# A helical minibinder against ribosomal protein uL23

The surface this binder covered on uL23, a large ribosomal subunit protein from Kosmotoga olearia, brought together a loop near the target's N-terminus, neighbouring strands and parts of two helices. The 68-residue binder laid its first helix across this patch, with its second helix reaching the loop. All structures and outcomes described here are predictions from a structural model, and none has been verified by measurement.

Target sequence: MANPKLTLNDVLIRPIITEKSFSGEEYNKYTFEVHRDASKHLIKEAIEKIFNVKVEKINVINVKPKPKRRGIAVGRTRSWKKAVVTLVEGYRIKELEGQH

Starting binder sequence: PPAGRAAYMRRLEILIALKQFLIVREGEEVTEAEAIAYHRREYGYSDRDLRVLGELFREIMAERAAAQ

Predicted complex (target, then binder):
């Protein structure tokens, strides 16, 4: 069943741009931080609607919180979810093909 | 300079949040003022972030108008 608390408004949080995504070869793959309760289906729907693209597949990775990266005492223990989105050939998200 | 990259990344975050807001309200008449109020209330956006959001809102609406 649909999760009534999680809408498309809350699915995608931010893009993740890594050094690997700038290593030279672009494969229509884009990485996003997504809501921890987002399913692959909901993530696909959000990406397709927001960027007007077609998604071939999504790989979801549960990421552990950073233990000491910040000097601020943010004691968050919750994990976050990363989605690696592969677009159907011929589709690109131009907004994310930016600077390093 | 790091400031340029940080601003670029923040702009992308705001863009994604705004597009999600608009998709949920597909088929509704949504004004810039409504988008600004929502993101200030629900996400606590700063005045700087809201200026960026307003710029992006106008860009999106212009793109939609051109696509008609």
């Amino acid at each position: 069943m649909a999760n009534p608390k999680l809408t498309l408004n809350d699915v995608l949080i931010r893009p993740i741009i890594t050094e690997k995504s700038f290593s030279g070869e672009e494969y229509n793959k884009y990485t996003f931080e997504v809501h921890r309760d987002a399913s692959k289906h909901l993530i696909k729907e959000a990406i397709e609607k927001i960027f007007n693209v077609k998604v071939e597949k999504i790989n979801v990775i549960n990421v552990k919180p950073k233990p000491k990266r910040r000097g601020i005492a943010v004691g968050r223990t919750r994990s976050w979810k990363k989605a690696v989105v592969t677009l159907v050939e011929g589709y690109r998200i131009k907004e994310l093909e930016g600077q390093h | 300079p790091p400031a340029g990259r940080a601003a670029y990344m923040r702009r992308l975050e705001i863009l994604i949040a705004l597009k999600q807001f608009l998709i949920v309200r597909e088929g509704e008449e949504v004004t810039e003022a409504e988008a600004i109020a929502y993101h200030r209330r629900e996400y606590g956006y700063s005045d700087r972030d809201l200026r960026v959001l307003g710029e992006l809102f106008r860009e999106i609406m212009a793109e939609r108008a051109a696509a008609q």

Each candidate was made from the running best, initially the starting design, and compared with it. Changes always refer to binder residues.

## Along the binder's first helix

The first candidate combined Lys19Asp with Arg25Gly, and predicted binding was greatly reduced. Binder Lys19 had rested against target Ile50 and formed a salt bridge with target Glu95, while Arg25 had hydrogen-bonded to target Asn9. The model could not place the candidate reliably. Aspartate would put a negative charge near Glu95 and glycine tends to weaken helices, so either change could have been responsible.

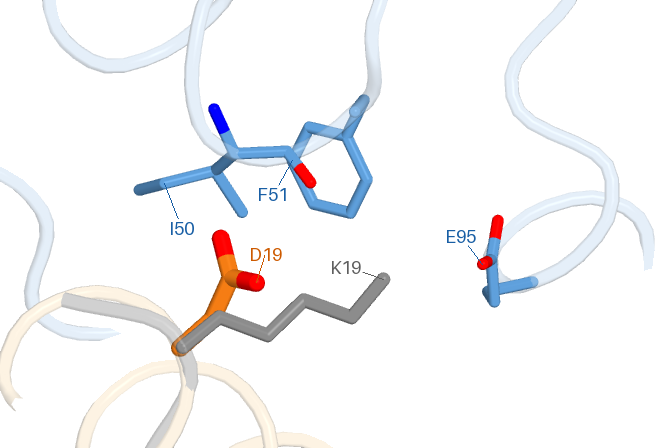
Lys19Asp overlaid on the earlier pose near target Ile50, Phe51 and Glu95, with the old side chain gray, the new one orange and target residues blue. These views use one predicted model apiece and draw its polar contacts as dashes; a bond that most other predictions lack is treated as absent in the text.

Leu12Arg, Gln20Tyr and Val24Thr together were predicted to be strongly deleterious. Binder Leu12 had lain against target Pro15 and Leu96, and Val24 against target Leu8 and Asn9. Binder Gln20 had hydrogen-bonded to the backbone of target Asn9, Val11 and Leu12. No trustworthy pose emerged, but a charge on a hydrophobic patch and a bulky ring replacing the glutamine amide were both plausible liabilities.

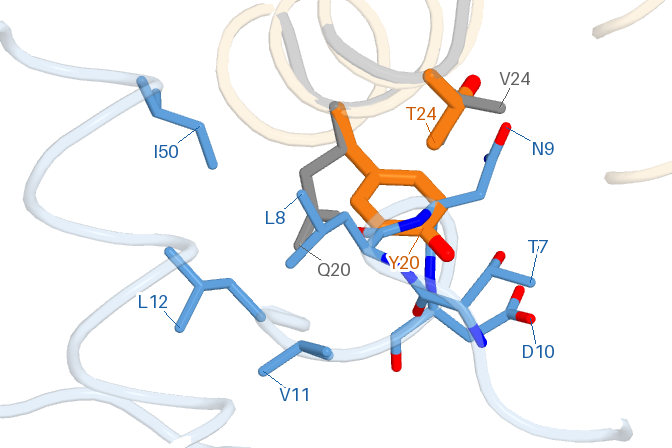
Gln20Tyr and Val24Thr overlaid on the earlier pose beside the target loop from Thr7 to Leu12.

With Met9Phe and Phe21Gly, predicted binding was reduced. Binder Met9 had spanned target Pro15 and Ile17, whereas the more rigid phenylalanine kept only Ile17. Position 21 merely grazed target Asn9 before and after, yet binder Gln20 lost its hydrogen bonds to the backbone of target Asn9 and Val11. Either the ring or a helix loosened by glycine may have shifted the fit.

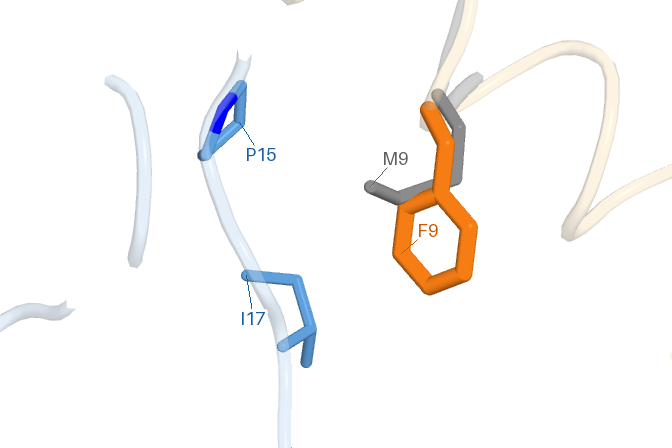
Met9Phe beside target Pro15 and Ile17.

## The second helix and the target loop

Tyr43Arg, made alone, was predicted to be beneficial and became the running best. The tyrosine, in the binder's second helix, had hydrogen-bonded to target Asp10. Arginine formed a salt bridge with that aspartate and a hydrogen bond to the backbone of target Asn9, and the backbone of binder Phe21 also gained a hydrogen bond to Asn9. A long, positive side chain probably suited this site because it could meet both a carboxylate and a nearby carbonyl.

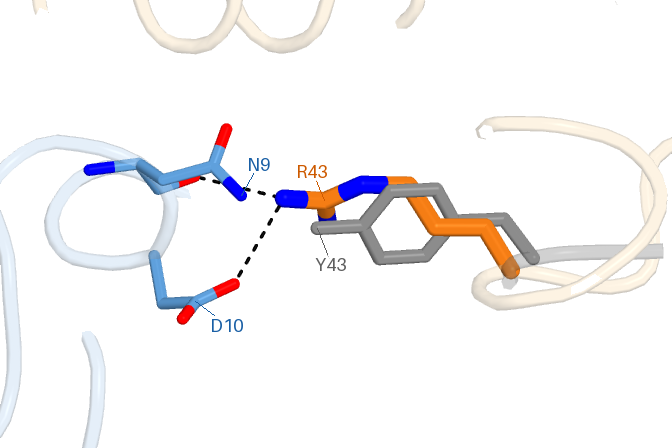
Tyr43Arg beside target Asn9 and Asp10.

## The hydrophobic face and its borders

Pairing Glu13Lys with Ile23Phe reduced predicted binding. At binder position 23, phenylalanine kept the contact with target Lys49 and added target Leu8. Lysine at position 13 still lay against target Arg14, but put a positive charge where glutamate had offered a complementary one. Repulsion was a reasonable suspect, although a cost from the larger ring could not be excluded.

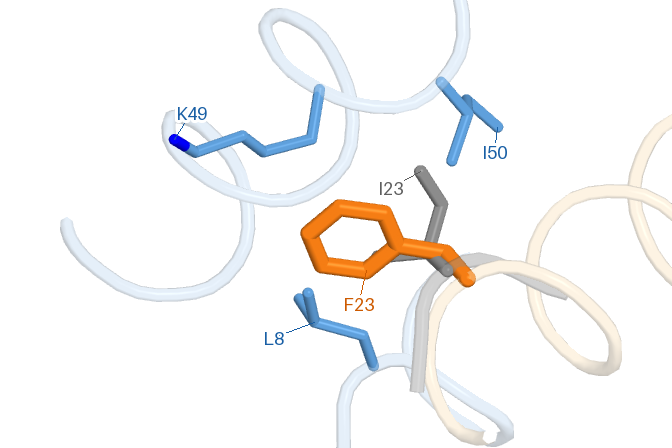
Ile23Phe near target Leu8, Lys49 and Ile50.

The candidate carrying Leu12Met and Val24Ala was predicted to be deleterious. Methionine retained target Pro15 and Leu96 and also reached Glu95, while alanine kept target Asn9 but lost Leu8. Binder Tyr8 and Lys19 gained hydrogen bonds to the target backbone, to no net benefit. Less hydrophobic cover at Leu8, or the greater flexibility of methionine, may have outweighed them.

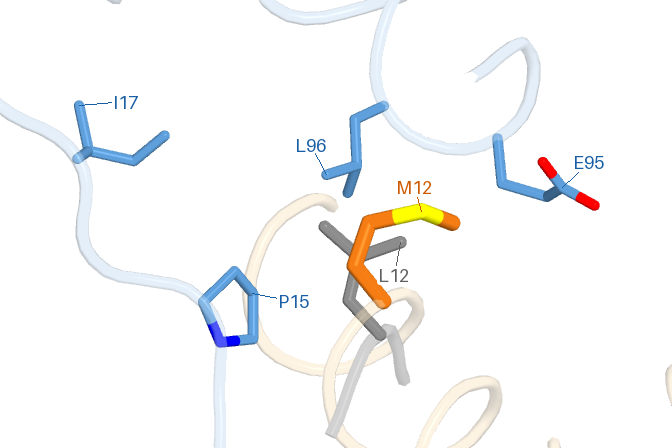
Leu12Met among target Pro15, Ile17, Glu95 and Leu96.

Next came Leu12Glu, Glu13Leu and Leu15Ile, which sharply reduced predicted binding. Glutamate at binder position 12 gave up target Pro15 and Leu96 and only brushed Glu95, a like charge. Leucine at 13 touched target Arg14 and Pro15 but offered no charge, and isoleucine at 15 lost its hold on target Glu95. Binder Met9 also lost target Ile17, and binder Ile16 lost target Arg14, suggesting that this whole stretch of helix sat less well.

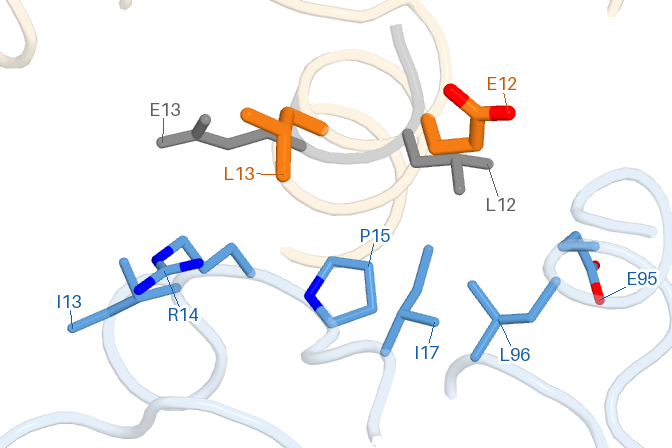
Leu12Glu and Glu13Leu near target Arg14, Pro15, Glu95 and Leu96.

Leu12Ile, Glu13Tyr and Val24Leu were also predicted to be strongly deleterious as a set. Isoleucine kept target Pro15 and Leu96, tyrosine stayed against target Arg14, and the leucine at binder position 24 traded target Leu8 for Thr7 while keeping Asn9. These modest shifts did not explain so large a loss, though removing the negative charge beside Arg14 may have contributed.

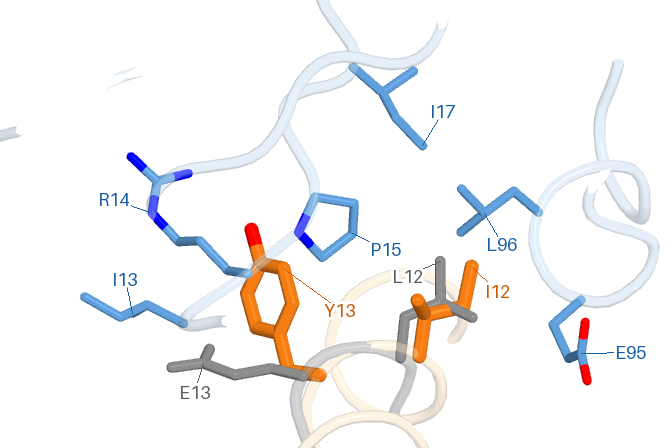
Leu12Ile and Glu13Tyr near target Arg14, Pro15 and Leu96.

Predicted binding was reduced by Leu12Val with Phe21Ile. Valine still touched target Pro15 and Leu96, while binder position 21 exchanged its backbone hydrogen bond to target Asn9 for a packing contact. Gains at binder Arg5, Tyr8 and Lys19 did not compensate. Both new side chains branch at the beta carbon, which helices tend to disfavor, and this may have mattered.

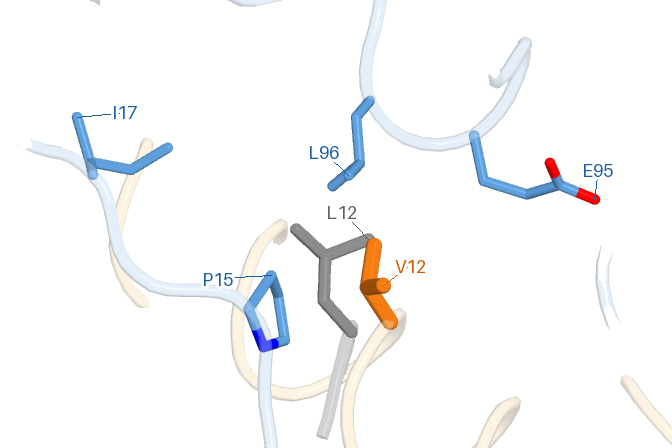
Leu12Val beside target Pro15 and Leu96.

## The ends of the first helix

Tyr8His and Ile23Leu together improved predicted binding, and both entered the running best. Binder Tyr8 had lain against target Gly98 and hydrogen-bonded to its backbone, whereas histidine only skimmed Gly98 and Gln99. At binder position 23, isoleucine had contacted target Lys49, and leucine extended this to Leu8 and Ile50. That broader hydrophobic fit was an appealing explanation, but neither change was tested alone.

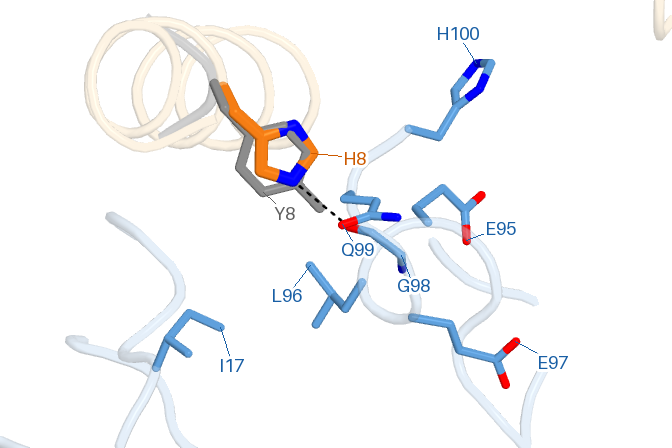
Tyr8His beside the target's C-terminal stretch from Glu95 to His100.

Arg5Met was predicted to be neutral and was not kept. In the running best, binder Arg5 had no persistent target contact, and methionine made none either. Binder Lys19 gained some packing against target Glu95, but the charge at position 5 appeared to matter little.

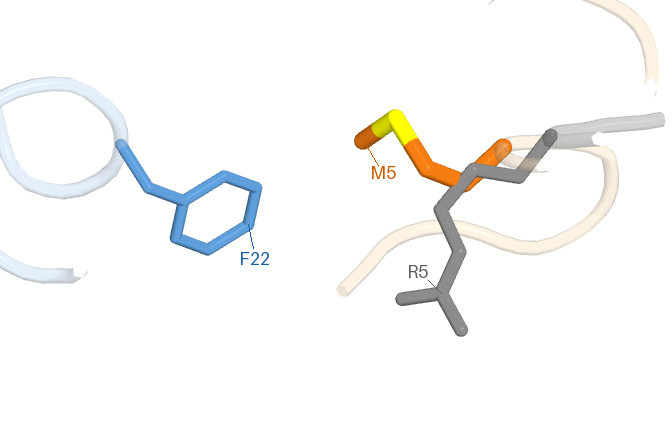
Arg5Met with target Phe22.

## Around the target loop and strands

Combining Phe21Leu with Tyr38Trp was predicted to be deleterious. Both the backbone of binder Phe21 and Tyr38, in the second helix, had hydrogen-bonded to target Asn9. Afterwards, leucine made only a glancing contact, and tryptophan, which lacks tyrosine's hydroxyl, simply leaned against Asn9. The asparagine seemed better served by hydrogen-bond partners than by nonpolar contact.

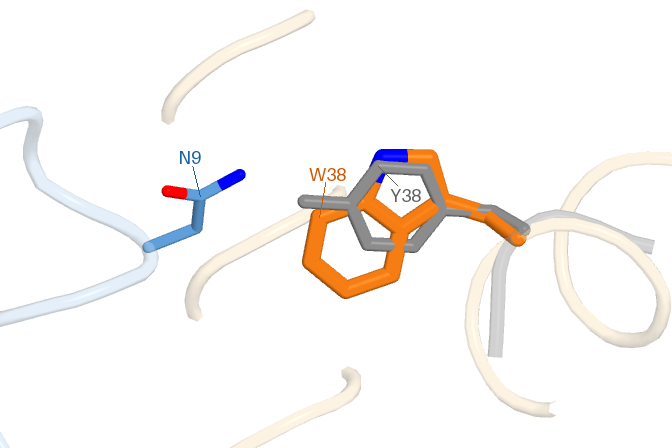
Tyr38Trp beside target Asn9.

Met9Leu with Gln20Met greatly reduced predicted binding. Leucine at binder position 9 kept target Ile17 but lost Pro15, as phenylalanine had. Methionine at 20 preserved glutamine's packing against target Leu8, Asn9, Leu12 and Ile50, yet made none of its backbone hydrogen bonds. Covering polar backbone groups without pairing them is costly, which probably accounted for part of the loss.

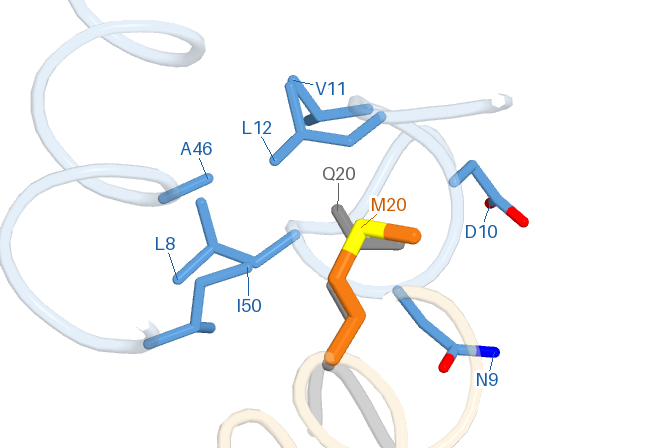
Gln20Met against the target loop from Leu8 to Leu12, with Ala46 and Ile50.

For Gln20His with Val24Gln, predicted binding was again greatly reduced. Histidine hydrogen-bonded to the backbone of target Asn9 and Leu12 but not Val11, and both changed positions lost target Leu8. Binder Phe21 and Tyr38 also lost their hydrogen bonds to target Asn9, and binder Leu23 slipped off target Ile50. Polarity alone was apparently not enough at position 20, although the change at 24 may have shared the blame.

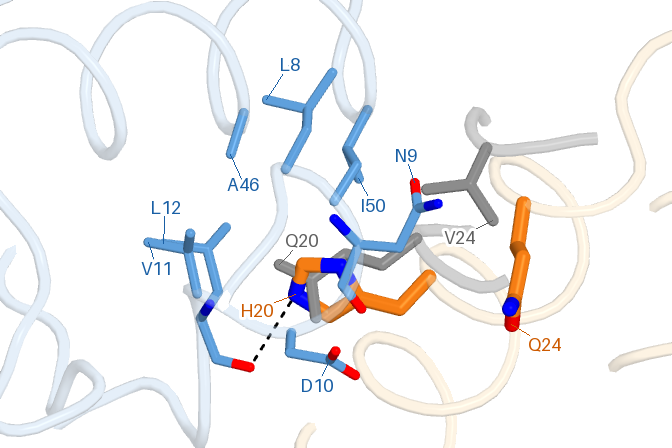
Gln20His and Val24Gln near target Leu8, Asn9, Val11, Leu12 and Ile50.

The single change Ile16Val was predicted to be deleterious. Binder Ile16 had nestled among target Leu12, Arg14, Pro15, Phe32 and Phe51, whereas valine, one carbon smaller, reached only Leu12 and Pro15. Binder Gln20 also lost its hydrogen bond to the backbone of target Asn9, and Leu23 its contact with target Ile50. Filling this hydrophobic hollow probably helped seat the neighbouring turns of helix as well.

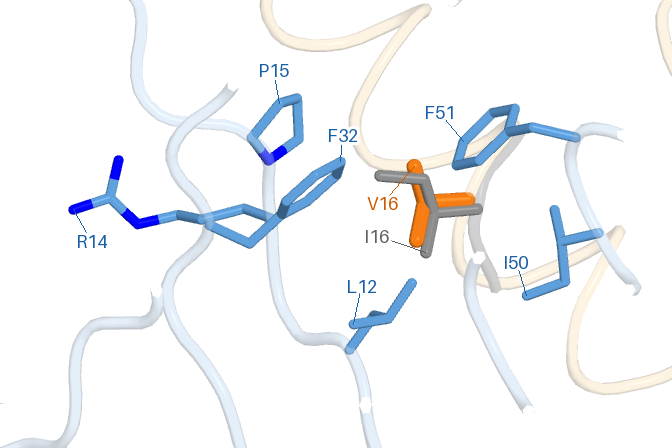
Ile16Val among target Leu12, Arg14, Pro15, Phe32 and Phe51.

Leu23Ile, Glu34Ala and Arg43Tyr, which restored the starting residues at 23 and 43, reduced predicted binding. Isoleucine lost target Leu8. Tyrosine hydrogen-bonded to target Asn9 and Asp10 but could not form the salt bridge, and binder Phe21 lost its backbone hydrogen bond. Position 34 had no lasting target contact in either form, so the reversions were the likelier cause.

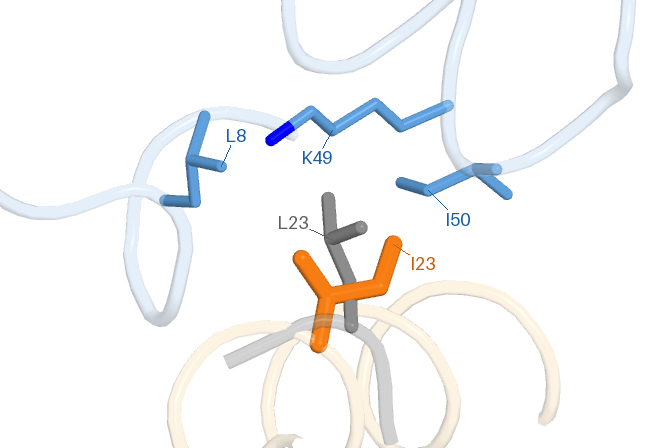
Leu23Ile near target Leu8, Lys49 and Ile50.

## The periphery of the interface

Pro1Ser, Glu34Ala and Ile36Lys were jointly predicted to be beneficial, and all were carried into the running best. Position 1 lay at the binder's N-terminus and the others in its second helix, and none held a stable target contact before or after. The contacts therefore did not explain the gain, which may have come from the binder's own fold or surface charge.

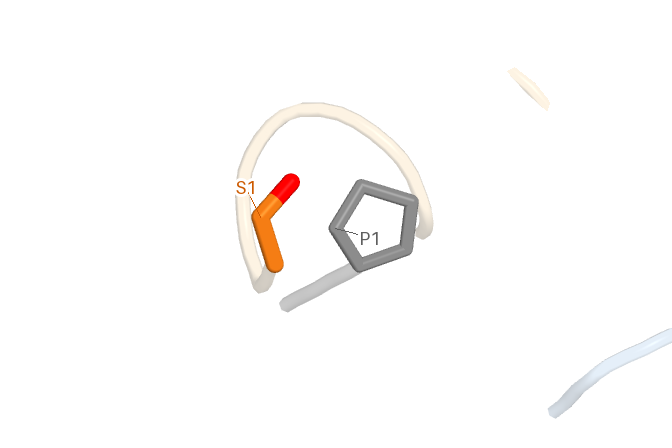
Pro1Ser, with no target residue close enough to be drawn.

With His8Arg, Phe21His and Arg25Tyr, predicted binding was greatly reduced. At binder position 8, histidine had by then no consistent contact, and arginine only grazed target Gln99. Histidine at 21 kept the backbone hydrogen bond to target Asn9, and tyrosine at 25 lost a faint contact with it. Binder Tyr38 and Arg43 even gained contacts with Asn9, so the interface contacts left this large loss unexplained.

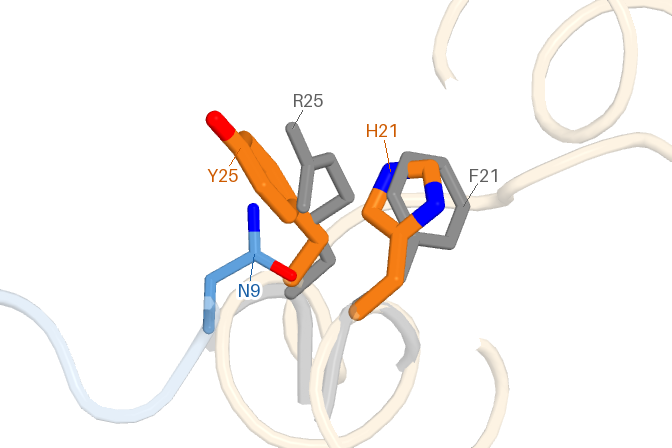
Phe21His and Arg25Tyr near target Asn9.

## What this target wants from a binder

The best design overall carried Pro1Ser, Tyr8His, Ile23Leu, Glu34Ala, Ile36Lys and Tyr43Arg. Its predicted binding was greatly improved over the start, and its interface was modelled with confidence.

Final binder sequence: SPAGRAAHMRRLEILIALKQFLLVREGEEVTEAAAKAYHRRERGYSDRDLRVLGELFREIMAERAAAQ

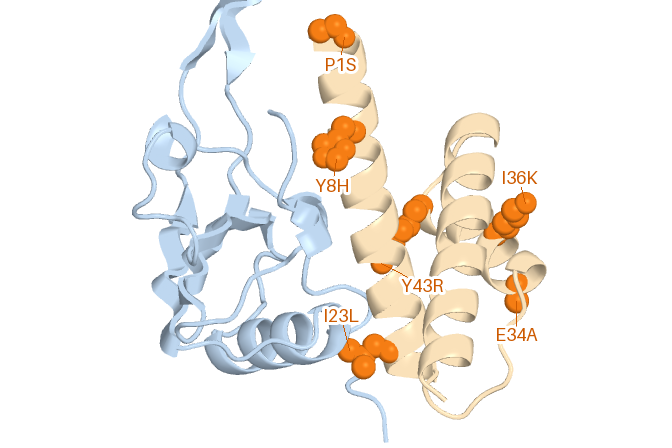
The final complex, with the target pale blue, the binder pale orange and side chains that differ from the start as orange spheres.

The predictions favored a closely fitted hydrophobic face on the binder's first helix: Met9 and Leu12 around target Pro15, Ile16 reaching target Phe32 and Phe51, and Leu23 and Val24 covering target Leu8. At the target loop they favored precise polar partners, with binder Gln20 pairing with the backbone, and Tyr38 and the Phe21 backbone meeting Asn9. Complementary charges flanked this face, with binder Arg43 at target Asp10, binder Glu13 at target Arg14, and binder Lys19, alongside Leu15, at target Glu95.

The predictions argued against shrinking binder Ile16, replacing Gln20, putting a charge at position 12, reversing the flanking charges or introducing glycine into the helix. Even conservative replacements of binder Leu12, Phe21 and Val24 appeared only in candidates with reduced predicted binding. The clearest evidence came from the isolated changes, which favored isoleucine over valine at 16 and arginine over tyrosine at 43, while the other preferences were inferred from changes made together.